The target was alpha-D-ribose 1-methylphosphonate 5-triphosphate synthase subunit PhnG.

Target sequence: MKDISEDHKPRQHWLGLMAKAPTGRVAGLLDKAVTRPAFTWLRAPEVGSTMVRARAGATGGPFNLGEVTVTRCALTLATGEVGYAYIQGRSKTDAEAVAVVDALMQTTAAPTLQTAVLDVLETEQNAKRAARAAKAAATKVDFFTMVRGED

Starting minibinder sequence: QSVYDEEYQLLIEYFPDRGKLVVQSIDGFFVELEGSPEEIQRQFSRLFPDITLRIYKEGDRYVLEAEEKNQ

Backbone model:
């Protein structure tokens, strides 16, 4: 196991695309593209929370930005592939859809999901990023710090 | 220009039935390790040198502990 990060780069890319998708978008694209395969849960969808921290600049220490609601799950396709989801929000149906896509991307269905789901998400997110960059050039960026200075 | 960078807490989860450990964050970060508890701990230490991970059995259950190191 000399360079585990290279084995995970494509998977981190598609999980990152889905993590940034609006509520319901992954499920909608998935269901247009394929009939969902049979699967069993390794971890049924569970809603929880996690802490988000931030740093001011490159040299600033971390501080707690706040807690966010998350939903996580893990499933196994009948053919053996394991799919994972860990997303912001409380939508169990979104988490299921993400995990199904993640598992299907490890199968011969990957080209179909790439075109019908992931390329669509990437196009939409690139358009949003370009629009946000133009807007940010015209507006002042605000920041905040939490009083406690955690950790 | 941004005045801060967000840092997301890592989810670390161990699935003993499959011999898998997964590390994720809500921005899409992902690592999957596979093997015995000892193999997983060794792999994890190479990827995350600032985090101490222990996987061990307590009775019939597995326990997962993770802690950031302060140097």
């Amino acid at each position: 196991m000399k360079d585990i990060s290279e084995d995970h780069k494509p998977r981190q890319h598609w999980l990152g695309l889905m993590a940034k998708a609006p509520t319901g978008r992954v499920a909608g694209l998935l269901d247009k593209a394929v009939t969902r395969p049979a699967f069993t849960w390794l971890r049924a969808p569970e809603v929880g929370s996690t802490m988000v921290r931030a740093r001011a600049g490159a040299t600033g220490g971390p501080f707690n930005l706040g807690e966010v609601t998350v939903t996580r799950c893990a499933l196994t396709l009948a053919t053996g592939e394991v799919g994972y989801a860990y997303i912001q929000g409380r939508s169990k149906t979104d988490a299921e859809a993400v995990a199904v896509v993640d598992a299907l991307m490890q199968t011969t269905a990957a080209p179909t999901l790439q075109t019908a789901v992931l390329d669509v998400l990437e196009t939409e997110q690139n358009a949003k990023r370009a629009a946000r960059a133009a807007k940010a050039a015209a507006t002042k960026v605000d920041f905040f710090t939490m009083v406690r200075g955690e950790d | 220009q941004s005045v801060y960078d967000e840092e997301y807490q890592l989810l670390i989860e161990y699935f003993p039935d499959r011999g898998k450990l997964v590390v994720q964050s809500i921005d899409g970060f992902f690592v999957e390790l596979e093997g015995s508890p000892e193999e997983i701990q060794r792999q994890f230490s190479r990827l995350f040198p600032d985090i101490t991970l222990r996987i061990y059995k307590e009775g019939d259950r597995y326990v997962l502990e993770a802690e950031e190191k302060n140097q």

All structures and binding effects described here were predicted by computation, and none was measured.

The first candidate changed the binder's serine 25 to threonine, isoleucine 26 to leucine and glutamate 68 to arginine. It was expected to make little difference, so the starting design remained the incumbent, the best design so far and the basis for the next candidate. Leu26 kept its predecessor's contact with target Tyr86 and added Val70 and Ile87. However, the binder shifted and lost backbone hydrogen bonds to target Arg53 and Arg55, which may have offset the added packing.

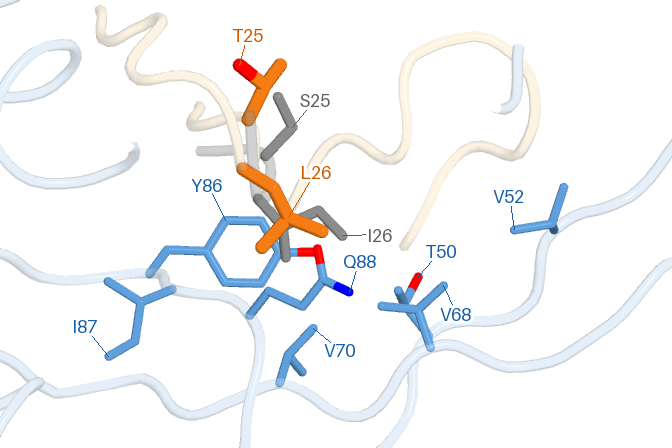
Isoleucine 26 to leucine and serine 25 to threonine near target Val70, Tyr86 and Ile87, with old side chains gray, new ones orange and target residues blue. The close-ups each come from a single predicted structure, whose polar contacts are dashed; a bond that most other predictions lack is treated as absent in the text.

Next came glutamate 6 to proline, glutamate 7 to phenylalanine and glutamate 13 to proline, a combination expected to hurt badly. The binder could no longer be placed reliably. Its Glu7 had formed a salt bridge with target Arg55, and its Glu13 had paired with target Arg43 and Arg72. Losing those charges, or putting a proline into a strand, could each have been responsible.

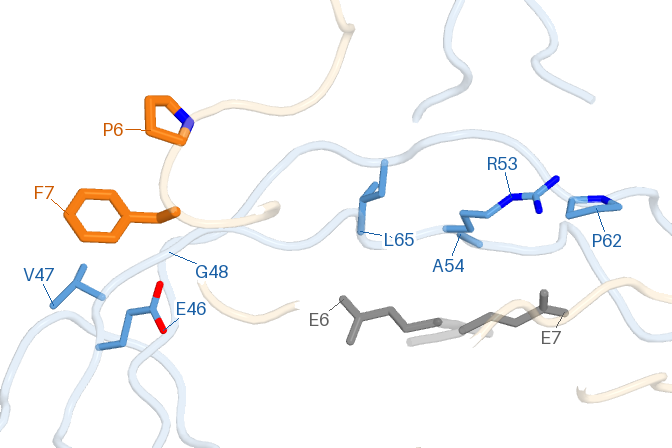
Glutamate 7 to phenylalanine and glutamate 6 to proline, overlaid on the incumbent's pose near target Arg53 and Leu65.

Leucine 11 to arginine, tried alone, was expected to hurt severely. The binder's Leu11 had rested against target Arg72 and Tyr86. No dependable complex emerged, but a positive charge beside the target's arginine was a plausible cause.

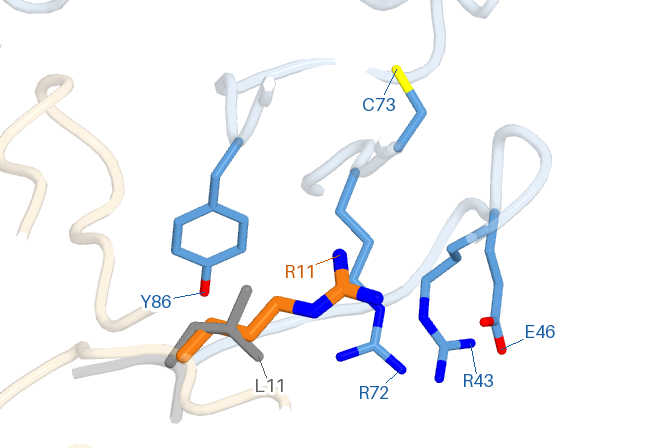
Leucine 11 to arginine, overlaid on the incumbent's pose beside target Arg72 and Tyr86.

Changing glutamate 13 to aspartate, phenylalanine 29 to leucine and phenylalanine 30 to tyrosine was expected to hurt greatly, and left the binder's position uncertain. Its Phe30 had nestled among target His8, Arg11, Gln12, Leu15 and Tyr84, where an added hydroxyl might not fit. The shorter Asp13 might also have fallen short of the target's arginines.

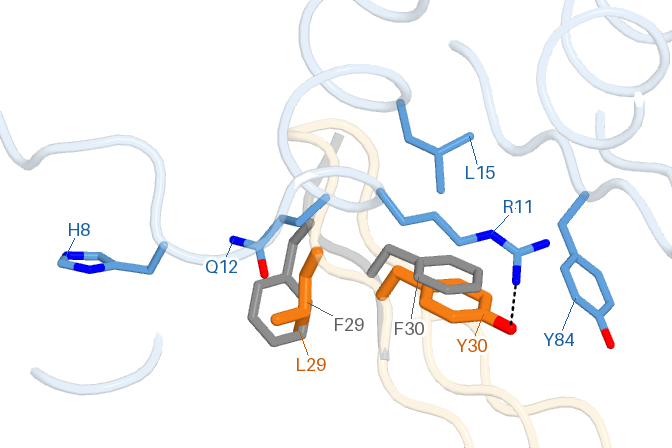
Phenylalanine 30 to tyrosine and phenylalanine 29 to leucine, with target His8, Gln12, Leu15 and Tyr84.

The following candidate combined arginine 18 to leucine, glutamate 34 to threonine and glutamine 43 to arginine. These substitutions were expected to help, and the candidate became the incumbent. Binder Leu18 still lay against target Leu42, a natural nonpolar partner, though the arginine's hydrogen bond to target Thr76 was gone. Neither Thr34 nor Arg43 of the binder held a steady target contact, and the binder shifted and shed some packing elsewhere, so the contacts did not readily explain the gain.

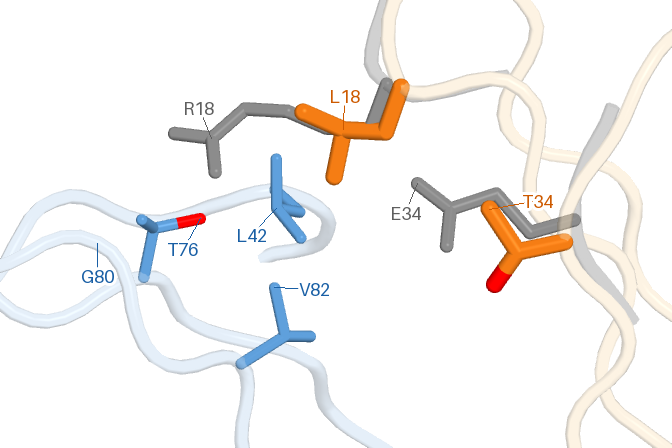
Arginine 18 to leucine and glutamate 34 to threonine, with target Leu42, Thr76 and Val82.

On this new background, leucine 11 to arginine was tested again. It was expected to hurt and was discarded. This time the model showed the binder displaced, its Arg11 still against target Tyr86 and close to the positive charge of target Arg72. That supported repulsion as the reason a neutral side chain was preferred.

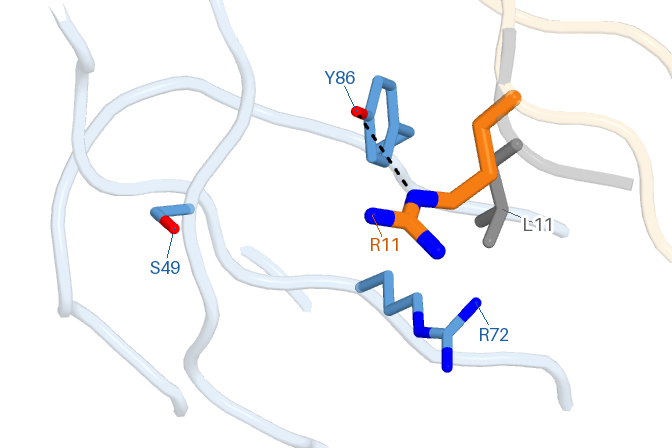
Leucine 11 to arginine among target Ser49, Arg72 and Tyr86.

Tyrosine 8 to aspartate, leucine 11 to arginine and lysine 20 to arginine were together expected to hurt a great deal, and yielded no trustworthy arrangement. Binder Arg11 was already suspect, and Asp8 removed a ring that had covered target Val52. Binder Lys20 had only grazed the target.

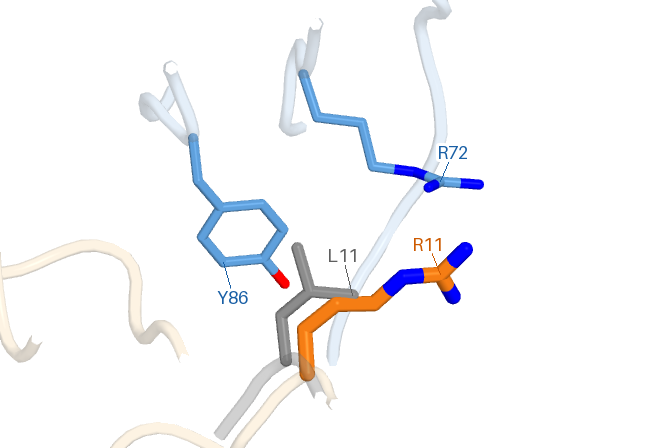
Leucine 11 to arginine next to target Arg72 and Tyr86.

Another candidate carried glutamine 9 to histidine, leucine 10 to glutamine and glutamate 32 to serine. It was expected to hurt markedly, with the binder's placement unresolved. Binder Glu32 had formed a salt bridge with target Arg11 and a hydrogen bond with target Tyr84, a role that short, neutral serine could hardly fill. The other substitutions may have contributed, since binder Gln9 had hydrogen-bonded to target Thr50 and Met51.

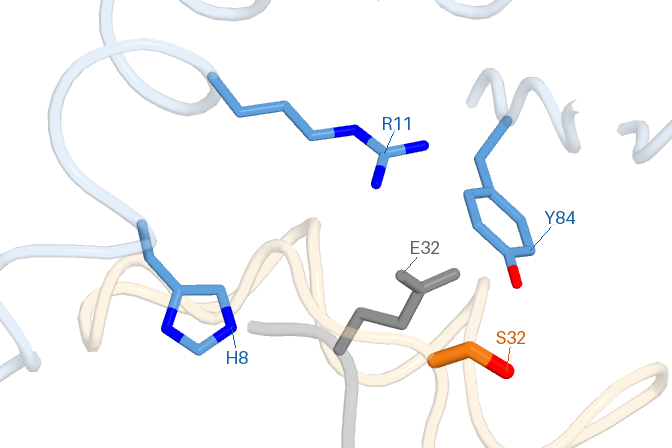
Glutamate 32 to serine, overlaid on the incumbent's pose near target His8, Arg11 and Tyr84.

Glutamine 9 to asparagine, glutamine 24 to leucine and leucine 47 to tyrosine came next. The set was expected to help and was carried forward. Binder Leu24 lay across target Tyr84 and Tyr86, whereas glutamine had reached only Tyr86, suggesting that these rings suited a nonpolar neighbor. Asn9 traded the old hydrogen bonds for one to the backbone of target Arg53 and touched Val52, while Tyr47 made only glancing contact. The binder also moved, bringing its Phe30 against target Gln12 but breaking the backbone bond between its Asp5 and target Arg55. No single substitution could be credited.

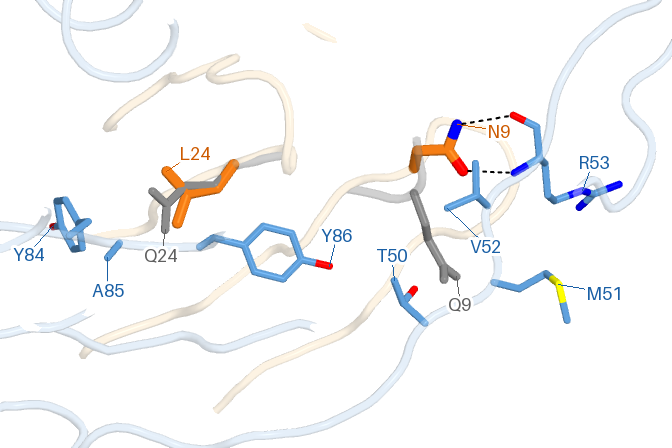
Glutamine 9 to asparagine and glutamine 24 to leucine, with target Val52, Arg53, Tyr84 and Tyr86.

A candidate with lysine 20 to phenylalanine, serine 25 to tryptophan and tyrosine 47 to asparagine was expected to hurt substantially. No reliable complex was found. All three binder positions had merely brushed the target, so lost contacts offered little explanation, although the new rings may have been too bulky.

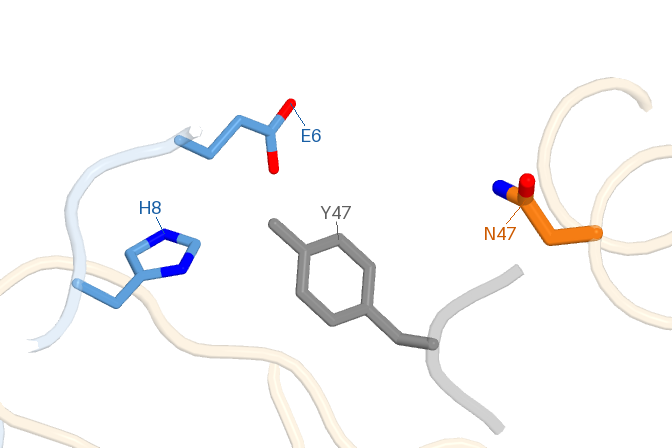
Tyrosine 47 to asparagine, overlaid on the incumbent's pose near target Glu6 and His8.

By itself, phenylalanine 30 to histidine was expected to hurt sharply, leaving the binder without a convincing position. Histidine is smaller and more polar, and probably filled the space between the target's helix and its Tyr84 poorly. Together with the earlier tyrosine-containing candidate, this suggested a preference for a wholly nonpolar ring.

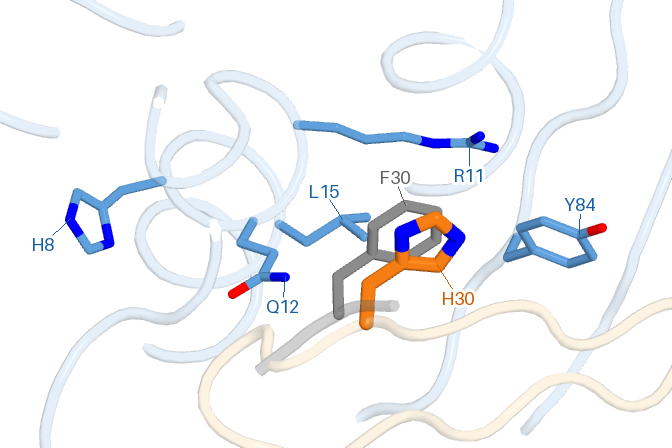
Phenylalanine 30 to histidine amid target His8, Arg11, Gln12, Leu15 and Tyr84.

Tyrosine 4 to asparagine followed, and was expected to hurt heavily. In the incumbent, binder Tyr4 leaned on target Tyr86, whereas Asn4 found no lasting partner. The small amide apparently could not replace the ring's reach and surface.

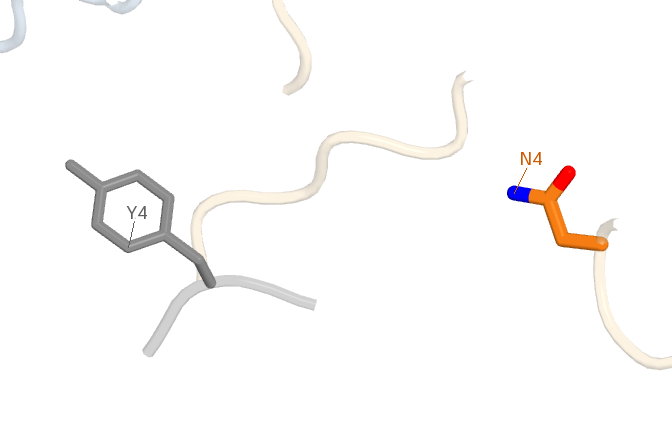
Tyrosine 4 to asparagine, with the old binder overlaid on the new pose and no target residue near enough to draw.

Serine 2 to tryptophan, serine 25 to phenylalanine and glycine 28 to phenylalanine were jointly expected to hurt badly, and the complex could not be modelled with confidence. Binder Ser2 had hydrogen-bonded to target Arg72, while Ser25 skimmed target Tyr86 and Gly28 skimmed the target's helix. Light contact need not mean spare room, and large rings may have crowded these sites.

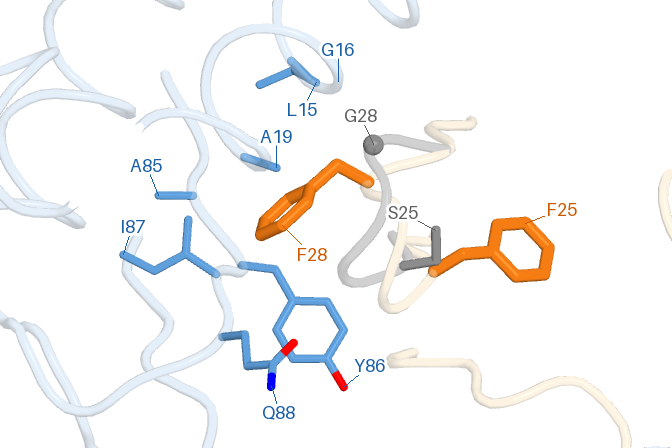
Glycine 28 to phenylalanine and serine 25 to phenylalanine near target Leu15, Gly16, Ala19 and Tyr86.

The single substitution of asparagine 9 to leucine was expected to hurt. The binder shifted, and Leu9 settled against target Met51 and Arg53, but its side chain could not hydrogen-bond to the Arg53 backbone as asparagine had. That polar link seemed to be worth more than the replacement packing.

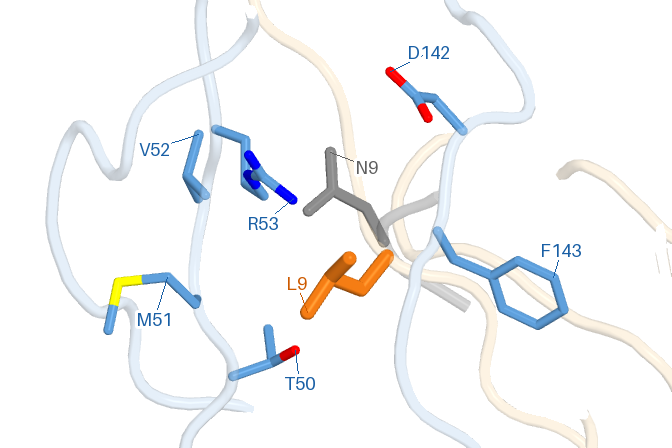
Asparagine 9 to leucine beside target Met51, Val52 and Arg53.

Isoleucine 26 to leucine then returned on its own. It was expected to help, and the incumbent was updated. As in the first candidate, Leu26 extended beyond target Tyr86 to Val70 and Ile87. Leucine branches farther from the backbone than isoleucine, which probably suited this nonpolar patch. Its benefit may earlier have been hidden by the accompanying substitutions or the different background, which is why retesting a substitution alone can be informative.

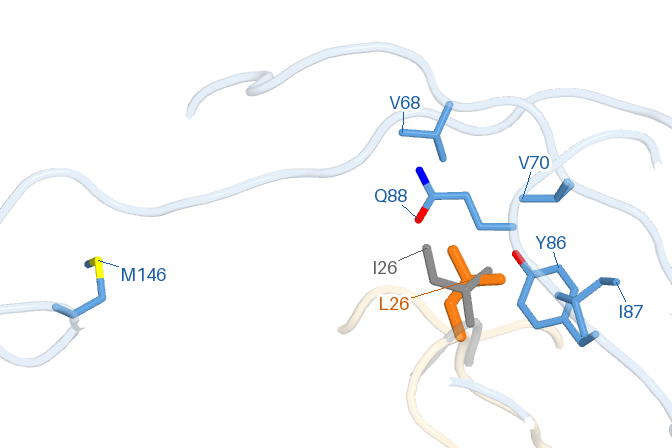
Isoleucine 26 to leucine with target Val70, Tyr86 and Ile87.

The next candidate introduced serine 2 to arginine, glutamate 13 to glutamine and leucine 26 to phenylalanine, and was expected to hurt greatly. Phe26 additionally reached target Thr50 and Val68, and the binder's first strand gained contacts. Yet Arg2 lost the hydrogen bond to target Arg72, and neutral Gln13 lost the salt bridge to target Arg43. Either those losses outweighed the broader packing, or the larger ring fitted less well than its contacts implied.

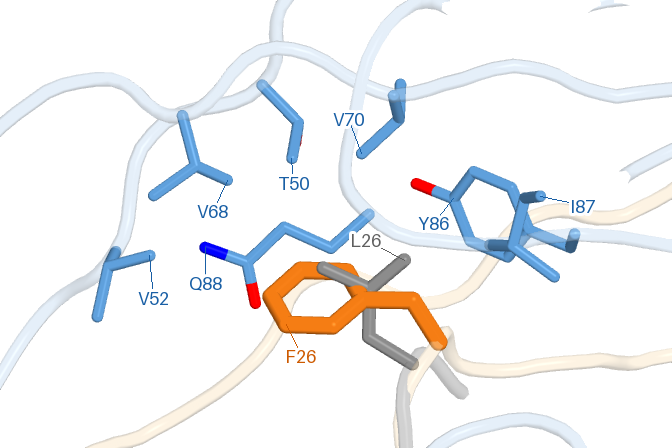
Leucine 26 to phenylalanine among target Thr50, Val68, Val70, Tyr86 and Ile87.

Asparagine 9 to glycine, leucine 24 to glutamine and tyrosine 47 to leucine were expected to hurt severely as a group. Gly9 gave up the hydrogen bond to target Arg53, and Gln24 lost contact with target Tyr84, while Leu47 still met target Ile4. Elsewhere, the losses included the salt bridge between binder Glu7 and target Arg55. Positions 9 and 24 looked the likelier causes, though neither was isolated here.

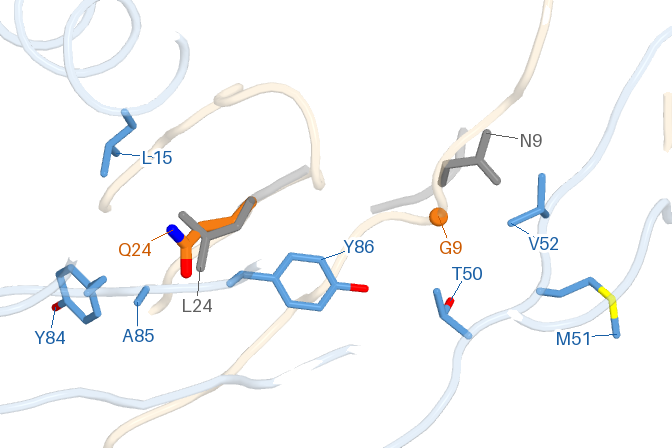
Leucine 24 to glutamine and asparagine 9 to glycine, with target Met51, Val52, Tyr84 and Tyr86.

The best design overall carried glutamine 9 to asparagine, arginine 18 to leucine, glutamine 24 to leucine, isoleucine 26 to leucine, glutamate 34 to threonine, glutamine 43 to arginine and leucine 47 to tyrosine. It was predicted to bind far better than the starting design, with a confidently modelled interface.

Final sequence: QSVYDEEYNLLIEYFPDLGKLVVLSLDGFFVELTGSPEEIQRRFSRYFPDITLRIYKEGDRYVLEAEEKNQ

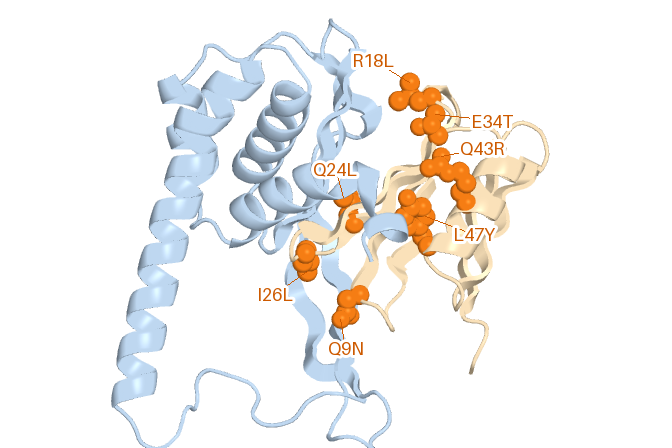
The whole final complex, with the target pale blue, the binder pale orange and side chains that differ from the start as orange spheres.

The predictions favored a binder that covered the target's Tyr84 and Tyr86 with nonpolar and aromatic side chains, supplied here by Tyr4, Leu11, Phe15, Val22, Leu24, Leu26 and Phe30. Single substitutions gave the clearest support for a ring at binder position 4, leucine at 11 and 26, and phenylalanine at 30 against the target's helix. At the edges, binder Leu18 met target Leu42 and binder Tyr47 met target Ile4.

Around that core, the favored design paired binder Glu7, Glu13 and Glu32 with target Arg55, Arg43 and Arg11, respectively, although these acids were only ever changed alongside other residues. It also kept small hydrogen-bonding side chains, with binder Asn9 facing the backbone of target Arg53 and binder Ser2 facing target Arg72. The predictions argued against a positive charge at binder position 11, a more polar ring at 30 and a residue without a hydrogen-bonding side chain at 9. Less conclusively, they disfavored removing or shortening those glutamates and placing bulky rings at 25 or 28.